Side-chain changes in a nanobody modelled against an ArsR-type protein

The starting design was a 121-residue nanobody (VHH), modelled against an HTH ArsR-type domain-containing protein from Actinomycetes. It sat across the target's N-terminal region, its strands and the helix that follows them.

Target sequence: MTRDTGAHRAAAADADQPDIDEIRLDAVLQATADPIRRHMLAVLAERGEVTAAEMNLPVTRATGSYHCRILRQAGWTYTRVRGRERYLSLRREDLDELYPGLVDAVLAAERTEQTRPR

Starting nanobody, numbered sequentially along the chain: QVQLVESGGGSVQAGGSLRLSCAASGVLSDFDTIGWFRQAPGKQREFVAAIDPDEDSTYYADSVKGRFTITRDNAKNTMYLQMDSLKPEDTAVYYCNAHRDTSGGRLLRYWGQGTQVTVSS

Predicted complex (target, then binder):
């Protein structure tokens, strides 16, 4: 996972957030192929802007940072850095413009997945 | 629409100093991050420095830490990059940059046109 310095955090958040015309469908879809990341998206849809810690993920901090990076690089999330905290939120309007209905379909599918017998 | 305009570039000998300015047509405190990137010929654009408009927290690339200082003047909607102890490898086009998210989840990112900095040995 990324090594965390102040300059590195700001650069990583700024450098690996794609502009809307850099978002690619393959990366968007691949980012959803993980139950932790789908859970993160559901939390963000419900709560809006939160930190990774506030999502209370059942993974190590390093693994949490990896999942945040995958979502950020794919264009699913925007990361705002304030001091030492990273706040995540959904890029809903960008994704709705590119792929109408996709965000809601992924969230609906995740709700169904959570209710299915194992 | 926000416009960012850089100025203050030029030629200087190694060891010299330059001060770059970035004037914004919008309100600097409206952005989540403002900062500077640079691009040398044939290379990818790289991060140089950033400042949090509300809290004055500053961030620097390792290659410039201790030599460059980013500051801002919100009243003038201008940020500055003081570049000291310049080296030939600092030669690049320098771009100011700002970004924020809208409440609806849209990334707004703005770049200036760039200003050339040339450091001769």
């Amino acid at each position: 996972m990324t090594r965390d310095t102040g300059a590195h955090r700001a650069a990583a958040a700024d450098a690996d957030q794609p502009d809307i015309d850099e978002i690619r469908l393959d990366a968007v879809l691949q980012a959803t192929a993980d139950p932790i990341r789908r859970h993160m998206l559901a939390v963000l849809a419900e709560r809006g802007e939160v930190t990774a810690a506030e999502m209370n993920l059942p993974v190590t901090r390093a693994t949490g940072s990896y999942h945040c990076r995958i979502l950020r690089q794919a264009g699913w999330t925007y990361t705002r850095v304030r001091g030492r905290e990273r706040y995540l939120s959904l890029r809903r309007e960008d994704l709705d413009e590119l792929y109408p209905g996709l965000v809601d379909a992924v969230l609906a599918a995740e709700r169904t997945e959570q209710t299915r017998p194992r | 629409q926000v416009q960012l305009v850089e100025s203050g570039g030029g030629s200087v000998q190694a060891g010299g100093s330059l001060r770059l300015s970035c004037a914004a047509s919008g309100v600097l405190s409206d952005f989540d991050t403002i900062g500077w990137f640079r691009q040398a010929p044939g290379k990818q654009r790289e991060f140089v420095a950033a400042i949090d408009p509300d809290e004055d927290s500053t961030y620097y690339a390792d290659s410039v830490k201790g030599r460059f200082t980013i500051t801002r003047d919100n009243a003038k909607n201008t940020m500055y990059l003081q570049m000291d102890s310049l080296k030939p490898e600092d030669t690049a086009v320098y771009y100011c940059n700002a970004h924020r998210d809208t409440s609806g989840g849209r990334l707004l990112r703005y770049w200036g046109q760039g200003t050339q900095v040339t450091v001769s040995s």

In CDR1, Asp32 lay against target Tyr78 and Arg80, while in CDR2, Asp52 and Asp54 formed salt bridges with target Arg82. CDR3 also met Tyr78, and laid the backbone of Gly104 and Gly105 along target residues Arg92 to Asp94. Its Arg106 and Arg109 paired with acidic target side chains.

All structures and effects on binding described here came from computational prediction, and none was measured in a laboratory. Each step was made on the best design so far, called the baseline, and compared with it.

The first step was Arg106→Lys in CDR3, where the arginine formed salt bridges with target Glu93, Asp94 and Glu97. Predicted binding was essentially unchanged, and arginine was retained. Lysine still lay against Glu93 and Asp94 and paired with Asp94 and Glu97, suggesting that either long, positive side chain suited this acidic patch.

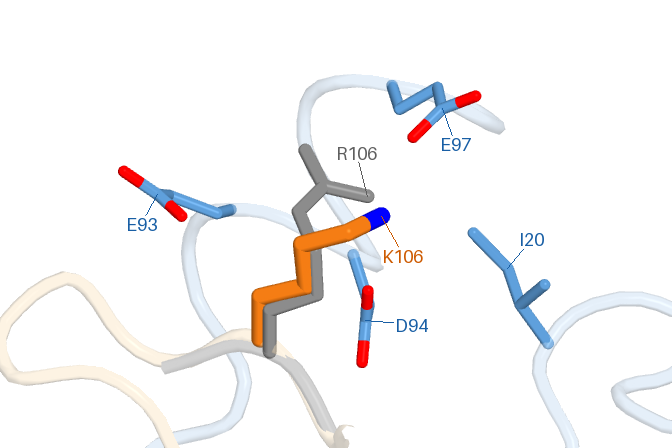
Arg106→Lys beside target Glu93, Asp94 and Glu97, with the old side chain gray, the new one orange and target residues blue. Here and below, any dashes link polar atoms that lie close in one sampled model; a bond that most other predictions lack is treated as absent in the text.

Asn97→Asp altered a residue at the base of CDR3 that had no consistent contact with the target. Computed binding went down, and the change was dropped. The variant could not be placed reliably on the target, so contacts offered no explanation, although added negative charge may have been unwelcome near an acidic surface.

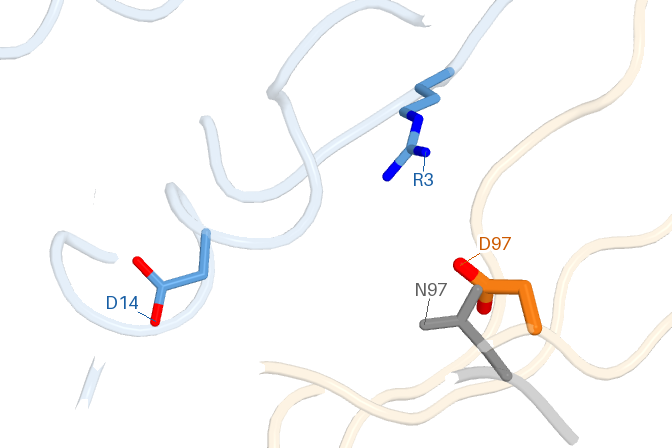
Asn97→Asp, shown with target Arg3 and Asp14.

Gly104→Asn added a side chain where the CDR3 backbone hydrogen-bonded to the backbone of target Glu93. It was predicted to weaken binding and was not kept. No dependable arrangement of the complex emerged; the loop may have favored a backbone shape that glycine adopts most easily.

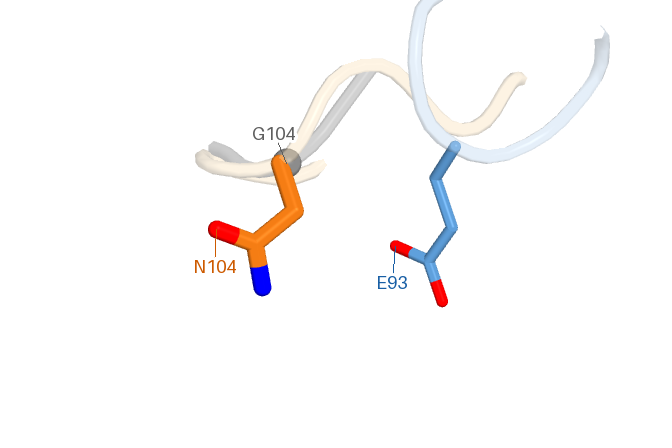
Gly104→Asn next to target Glu93.

The next step combined Asp52→Ser + Tyr59→Thr + Gly105→Glu. In CDR2, Asp52 had paired with target Arg82, and Tyr59 had touched target Ala7 and the Gly83 backbone. In CDR3, Gly105 had made backbone hydrogen bonds with target Arg92, Glu93 and Asp94. The combination was computed to be unfavorable and was discarded. The nanobody's placement became uncertain, and the loss could not be assigned to any one change.

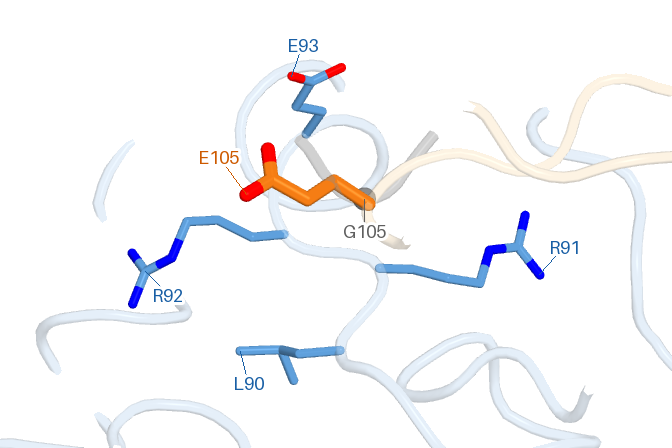
Gly105→Glu among target Leu90, Arg91, Arg92 and Glu93.

Thr33→Asn replaced a CDR1 residue that made no lasting target contact. Computed binding went up, and this design became the baseline. The asparagine only grazed target Asp14 and the stretch from Tyr78 to Val81, so no distinct interaction accounted for the gain.

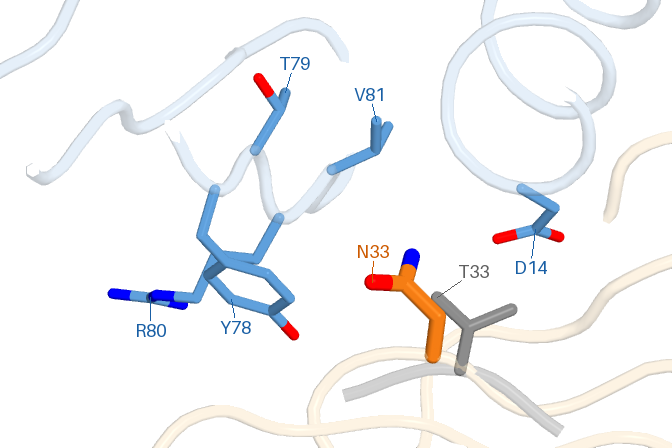
Thr33→Asn with target Asp14, Tyr78, Thr79, Arg80 and Val81.

Gly105→Ser changed, on its own, the CDR3 glycine that bonded to the target backbone from Arg92 to Asp94. Predicted binding was greatly reduced, and glycine stayed. The complex had no reliable geometry, which suggested that even a small side chain interfered with the close approach of the two backbones.

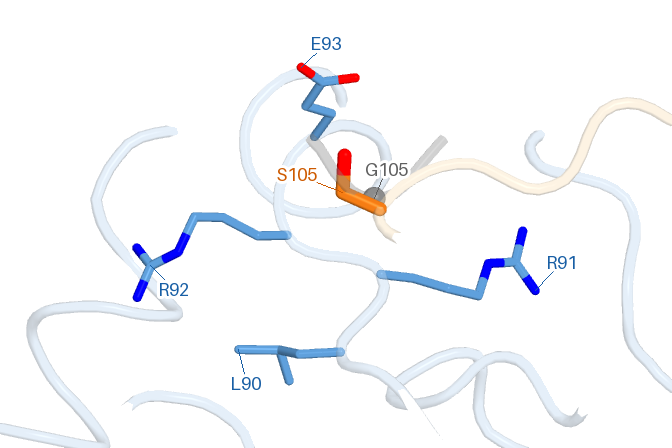
Gly105→Ser beside target Leu90 through Glu93.

Gly105→Arg put a long, positive side chain at the same backbone contact. This was predicted to destabilize the complex, though less severely than serine, and was rejected. Again the nanobody could not be placed with confidence. Since the larger residue cost less, the preference probably involved glycine's backbone freedom and not size alone.

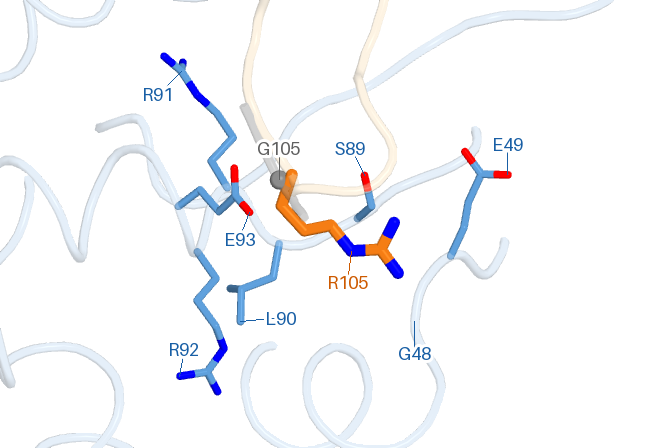
Gly105→Arg with target Gly48, Glu49 and Ser89 through Glu93.

Thr102→Glu altered a CDR3 residue that hydrogen-bonded to target Glu93 in the baseline. Computed binding stayed about level, and threonine was retained. The glutamate found no regular partner, while nanobody Tyr59 exchanged contact with target Ala10 for Val81. The threonine's hydrogen bond thus appeared dispensable.

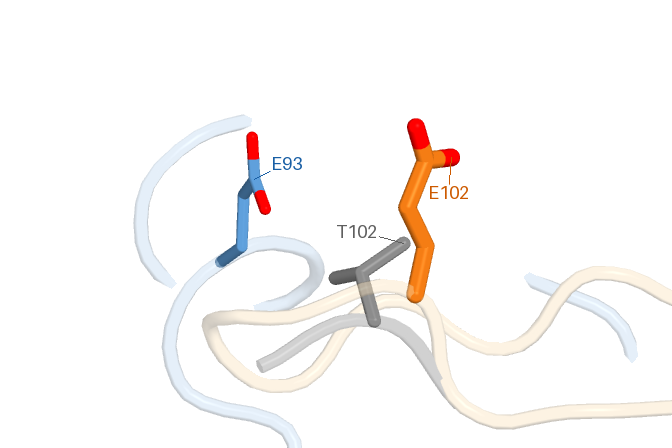
Thr102→Glu near target Glu93.

Asp101→Gly removed a CDR3 side chain from a position that rested against target Tyr78 and hydrogen-bonded to Ser89. The change was predicted to strengthen binding greatly and was carried forward. Gly101 bonded to Tyr78 through its backbone, and nanobody Tyr59 lost contact with target Ala10. Glycine may have let the loop settle more comfortably on Tyr78, while also removing a negative charge from a loop that faced acidic residues.

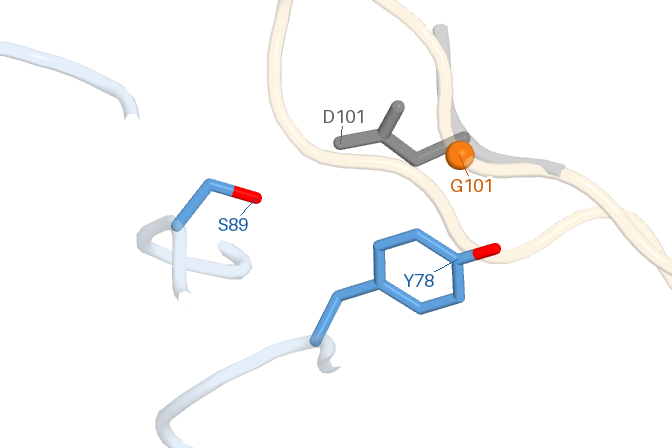
Asp101→Gly with target Tyr78 and Ser89.

Arg109→Lys changed the CDR3 residue that paired with target Asp14 and Asp19 and bonded to the Gln17 backbone. Predicted binding was about the same, so the baseline stood. Lysine kept the Asp19 and Gln17 interactions but not the bridge to Asp14, and nanobody Tyr59 gained contact with target Gly83. A positive charge reaching Asp19 seemed sufficient here.

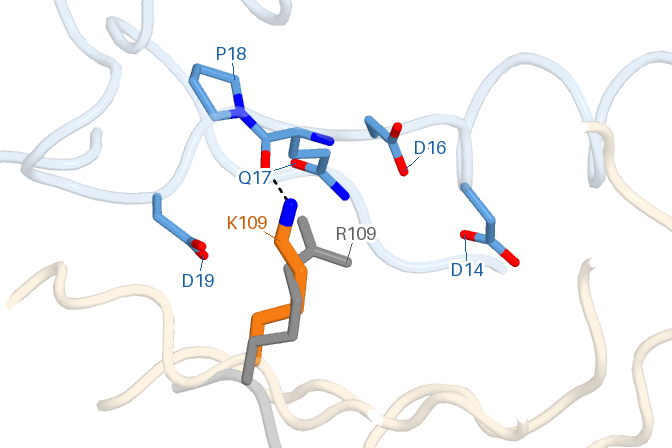
Arg109→Lys beside target Asp14 and Asp16 through Asp19.

Asn33→Phe + Thr102→Asp + Gly104→Asn spanned CDR1 and CDR3. Asn33 had lightly touched target Asp14, Thr102 had brushed target Glu93, and Gly104 had bonded to the Glu93 backbone. Computed binding went down, and none of the changes was kept. Phe33 lay against target Ala10 and Asp14, Asp102 had no stable partner, and Asn104 kept the backbone bond while packing against Glu93. Neighboring Gly105 lost its own bond to Glu93, a possible cause, although the individual effects could not be separated.

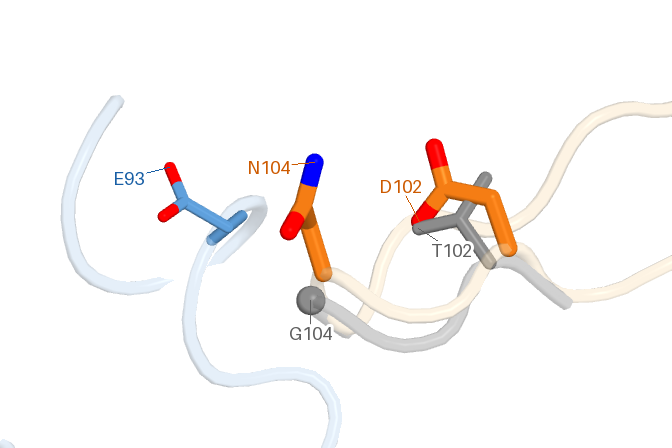
Gly104→Asn and Thr102→Asp around target Glu93.

Arg106→His replaced the CDR3 arginine, which in this baseline lay against target Glu93 and Asp94. It was computed to be unfavorable and was set aside. Histidine touched and hydrogen-bonded to both residues, but nanobody Gly105 lost its backbone bond to Glu93. A shorter, mostly neutral ring probably matched the acidic patch less well than arginine or lysine.

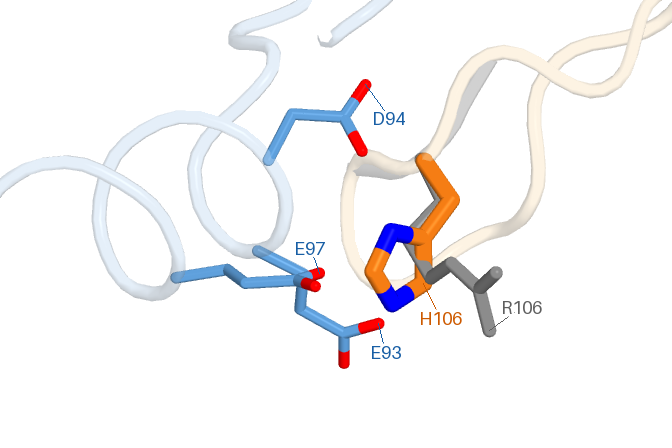
Arg106→His facing target Glu93, Asp94 and Glu97.

Pro53→Ile exchanged a CDR2 proline that leaned on target Arg82. Predicted binding was improved, and the variant became the baseline. The isoleucine itself made no persistent contact. However, nanobody Asp32 gained a salt bridge with target Arg80, Asn33 bonded to the backbone of target Val81, and Asp52 packed against that valine. The benefit was therefore probably indirect, with removal of the rigid proline letting nearby residues fit the strand.

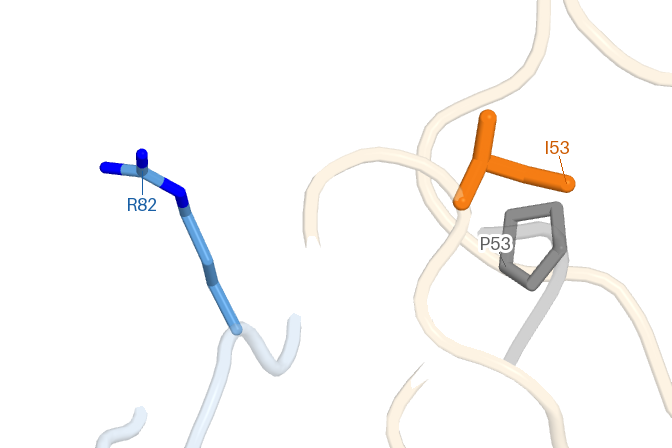
Pro53→Ile near target Arg82.

Asn33→Leu + Asp52→Ile + Glu55→Ile made polar positions in CDR1 and CDR2 hydrophobic. Asn33 had bonded to the target Val81 backbone, Asp52 had contacted target Val81, Arg82 and Gly83, and Glu55 had formed a salt bridge with Arg82. Together the changes were predicted to stabilize the complex, and all were adopted.

The nanobody shifted, bringing Leu33 onto target Ala15, Ile52 onto target Ala11 and Val81, and Ile55 onto target Gly83. In the framework, Phe37 moved from target Asp14 to Asp16, Phe47 moved from target Ala11 to Ala15, and Arg45 paired with target Glu22. Nanobody Asp54 lost its salt bridge with Arg82. Covering small nonpolar target residues plausibly outweighed the lost polar bonds, but the gain could be credited only to the set.

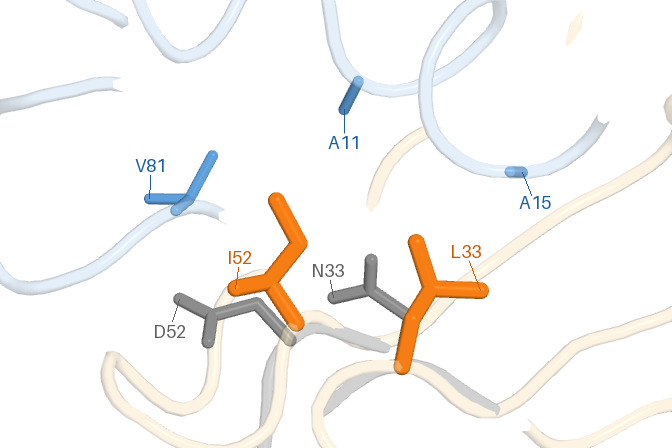
Asp52→Ile and Asn33→Leu with target Ala11, Ala15 and Val81, the previous nanobody overlaid on the new pose.

Thr102→Val swapped a hydroxyl for a methyl group at a CDR3 position that now had no regular target contact. Predicted binding was reduced, and threonine remained. Valine made no steady contact either, but nanobody Leu107 lost its packing against target Gln17, and Arg109 lost a salt bridge with target Asp16. As glutamate had been tolerated earlier, the position may have preferred a polar residue.

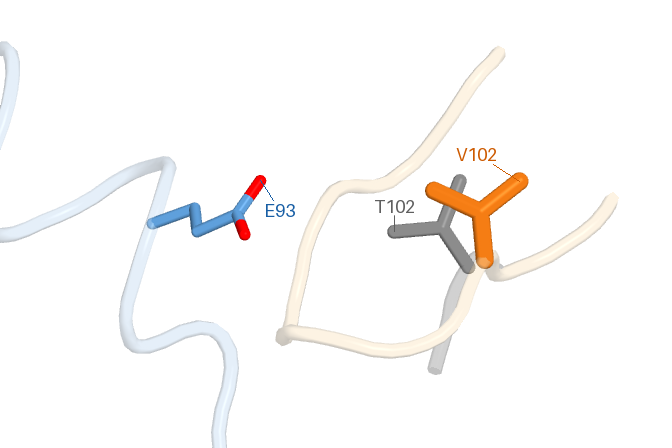
Thr102→Val near target Glu93.

Arg106→Tyr placed an aromatic ring where arginine formed salt bridges with target Glu93, Asp94 and Glu97. Computed binding went down sharply, and the change was rejected. Tyrosine still lay against Glu93 and Asp94 but could not pair with their charges. The bond from nanobody Gly104 to Glu93 and the bridge from Arg109 to target Asp16 also disappeared. Together with the lysine and histidine results, this pointed to a need for positive charge.

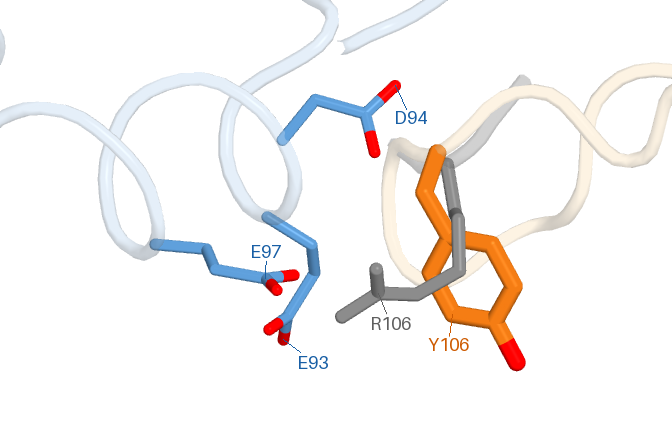
Arg106→Tyr facing target Glu93, Asp94 and Glu97.

Thr102→Pro returned to the CDR3 threonine that lacked a consistent partner. It was predicted to weaken binding greatly and was not kept. Proline gained contact with target Tyr78 and Ser89, but in the same loop His99 left target Ala15, Gly104 lost its bond to target Glu93, and Leu107 left target Gln17. Its constrained backbone probably distorted CDR3.

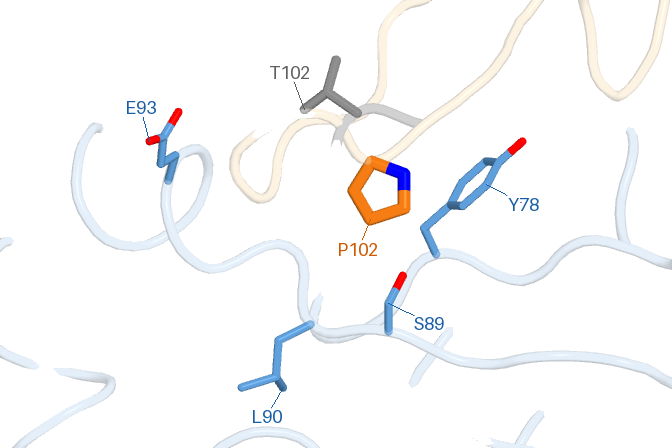
Thr102→Pro with target Tyr78, Ser89, Leu90 and Glu93.

Leu33→Phe enlarged the CDR1 side chain that rested on target Ala15. The change was computed to be unfavorable, and leucine stayed. Phenylalanine lay against target Asp14 instead, and nanobody His99 likewise moved from Ala15 to Asp14. Although Ile55 gained contact with target Val81, framework Phe37 and Phe47 lost target Asp16 and Ala12, respectively. The ring may have been too bulky for the fit along the N-terminal helix.

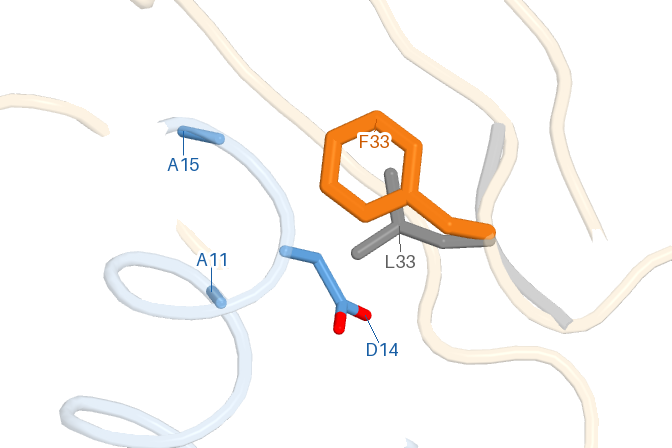
Leu33→Phe beside target Ala11, Asp14 and Ala15.

The best design overall carried Thr33→Leu + Asp52→Ile + Pro53→Ile + Glu55→Ile + Asp101→Gly, with position 33 having passed through asparagine. Its predicted binding was greatly improved over the start, and its interface was modelled with confidence.

Final sequence: QVQLVESGGGSVQAGGSLRLSCAASGVLSDFDLIGWFRQAPGKQREFVAAIIIDIDSTYYADSVKGRFTITRDNAKNTMYLQMDSLKPEDTAVYYCNAHRGTSGGRLLRYWGQGTQVTVSS

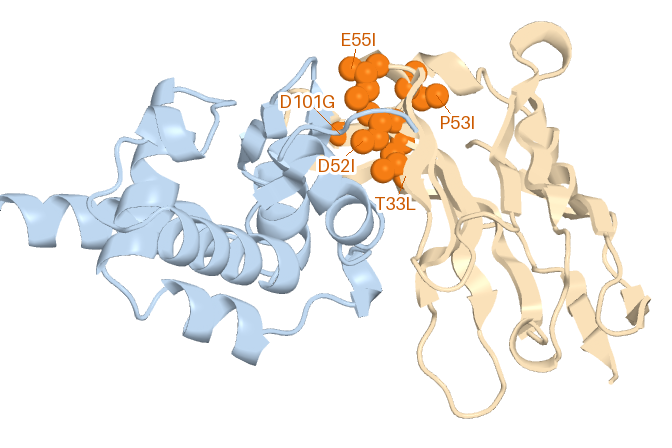
The final complex, with the target pale blue, the nanobody pale orange and side chains that differ from the start as orange spheres.

Against this target, the predictions favored a CDR3 that bonded through its backbone, with Gly101 at target Tyr78, and Gly104 and Gly105 along target Arg92 to Asp94. They favored long, positive side chains at nanobody position 106, facing target Glu93, Asp94 and Glu97, and accepted arginine or lysine at 109, facing the loop around target Asp19. Nanobody Asp32, His99 and Leu107 also met Tyr78, though they were never varied. In CDR1 and CDR2, the preferred design had isoleucine in place of Pro53 and, as a group, aliphatic residues at 33, 52 and 55. That group covered target Ala11, Ala15, Val81 and Gly83, with framework Phe37 and Phe47 alongside.

The predictions argued against side chains at nanobody positions 104 and especially 105, neutral rings at 106, aspartate at 97 or 101, phenylalanine at 33, and valine or especially proline at 102. A new local contact generally did not pay when it came at the expense of the backbone hydrogen bonds made by CDR3.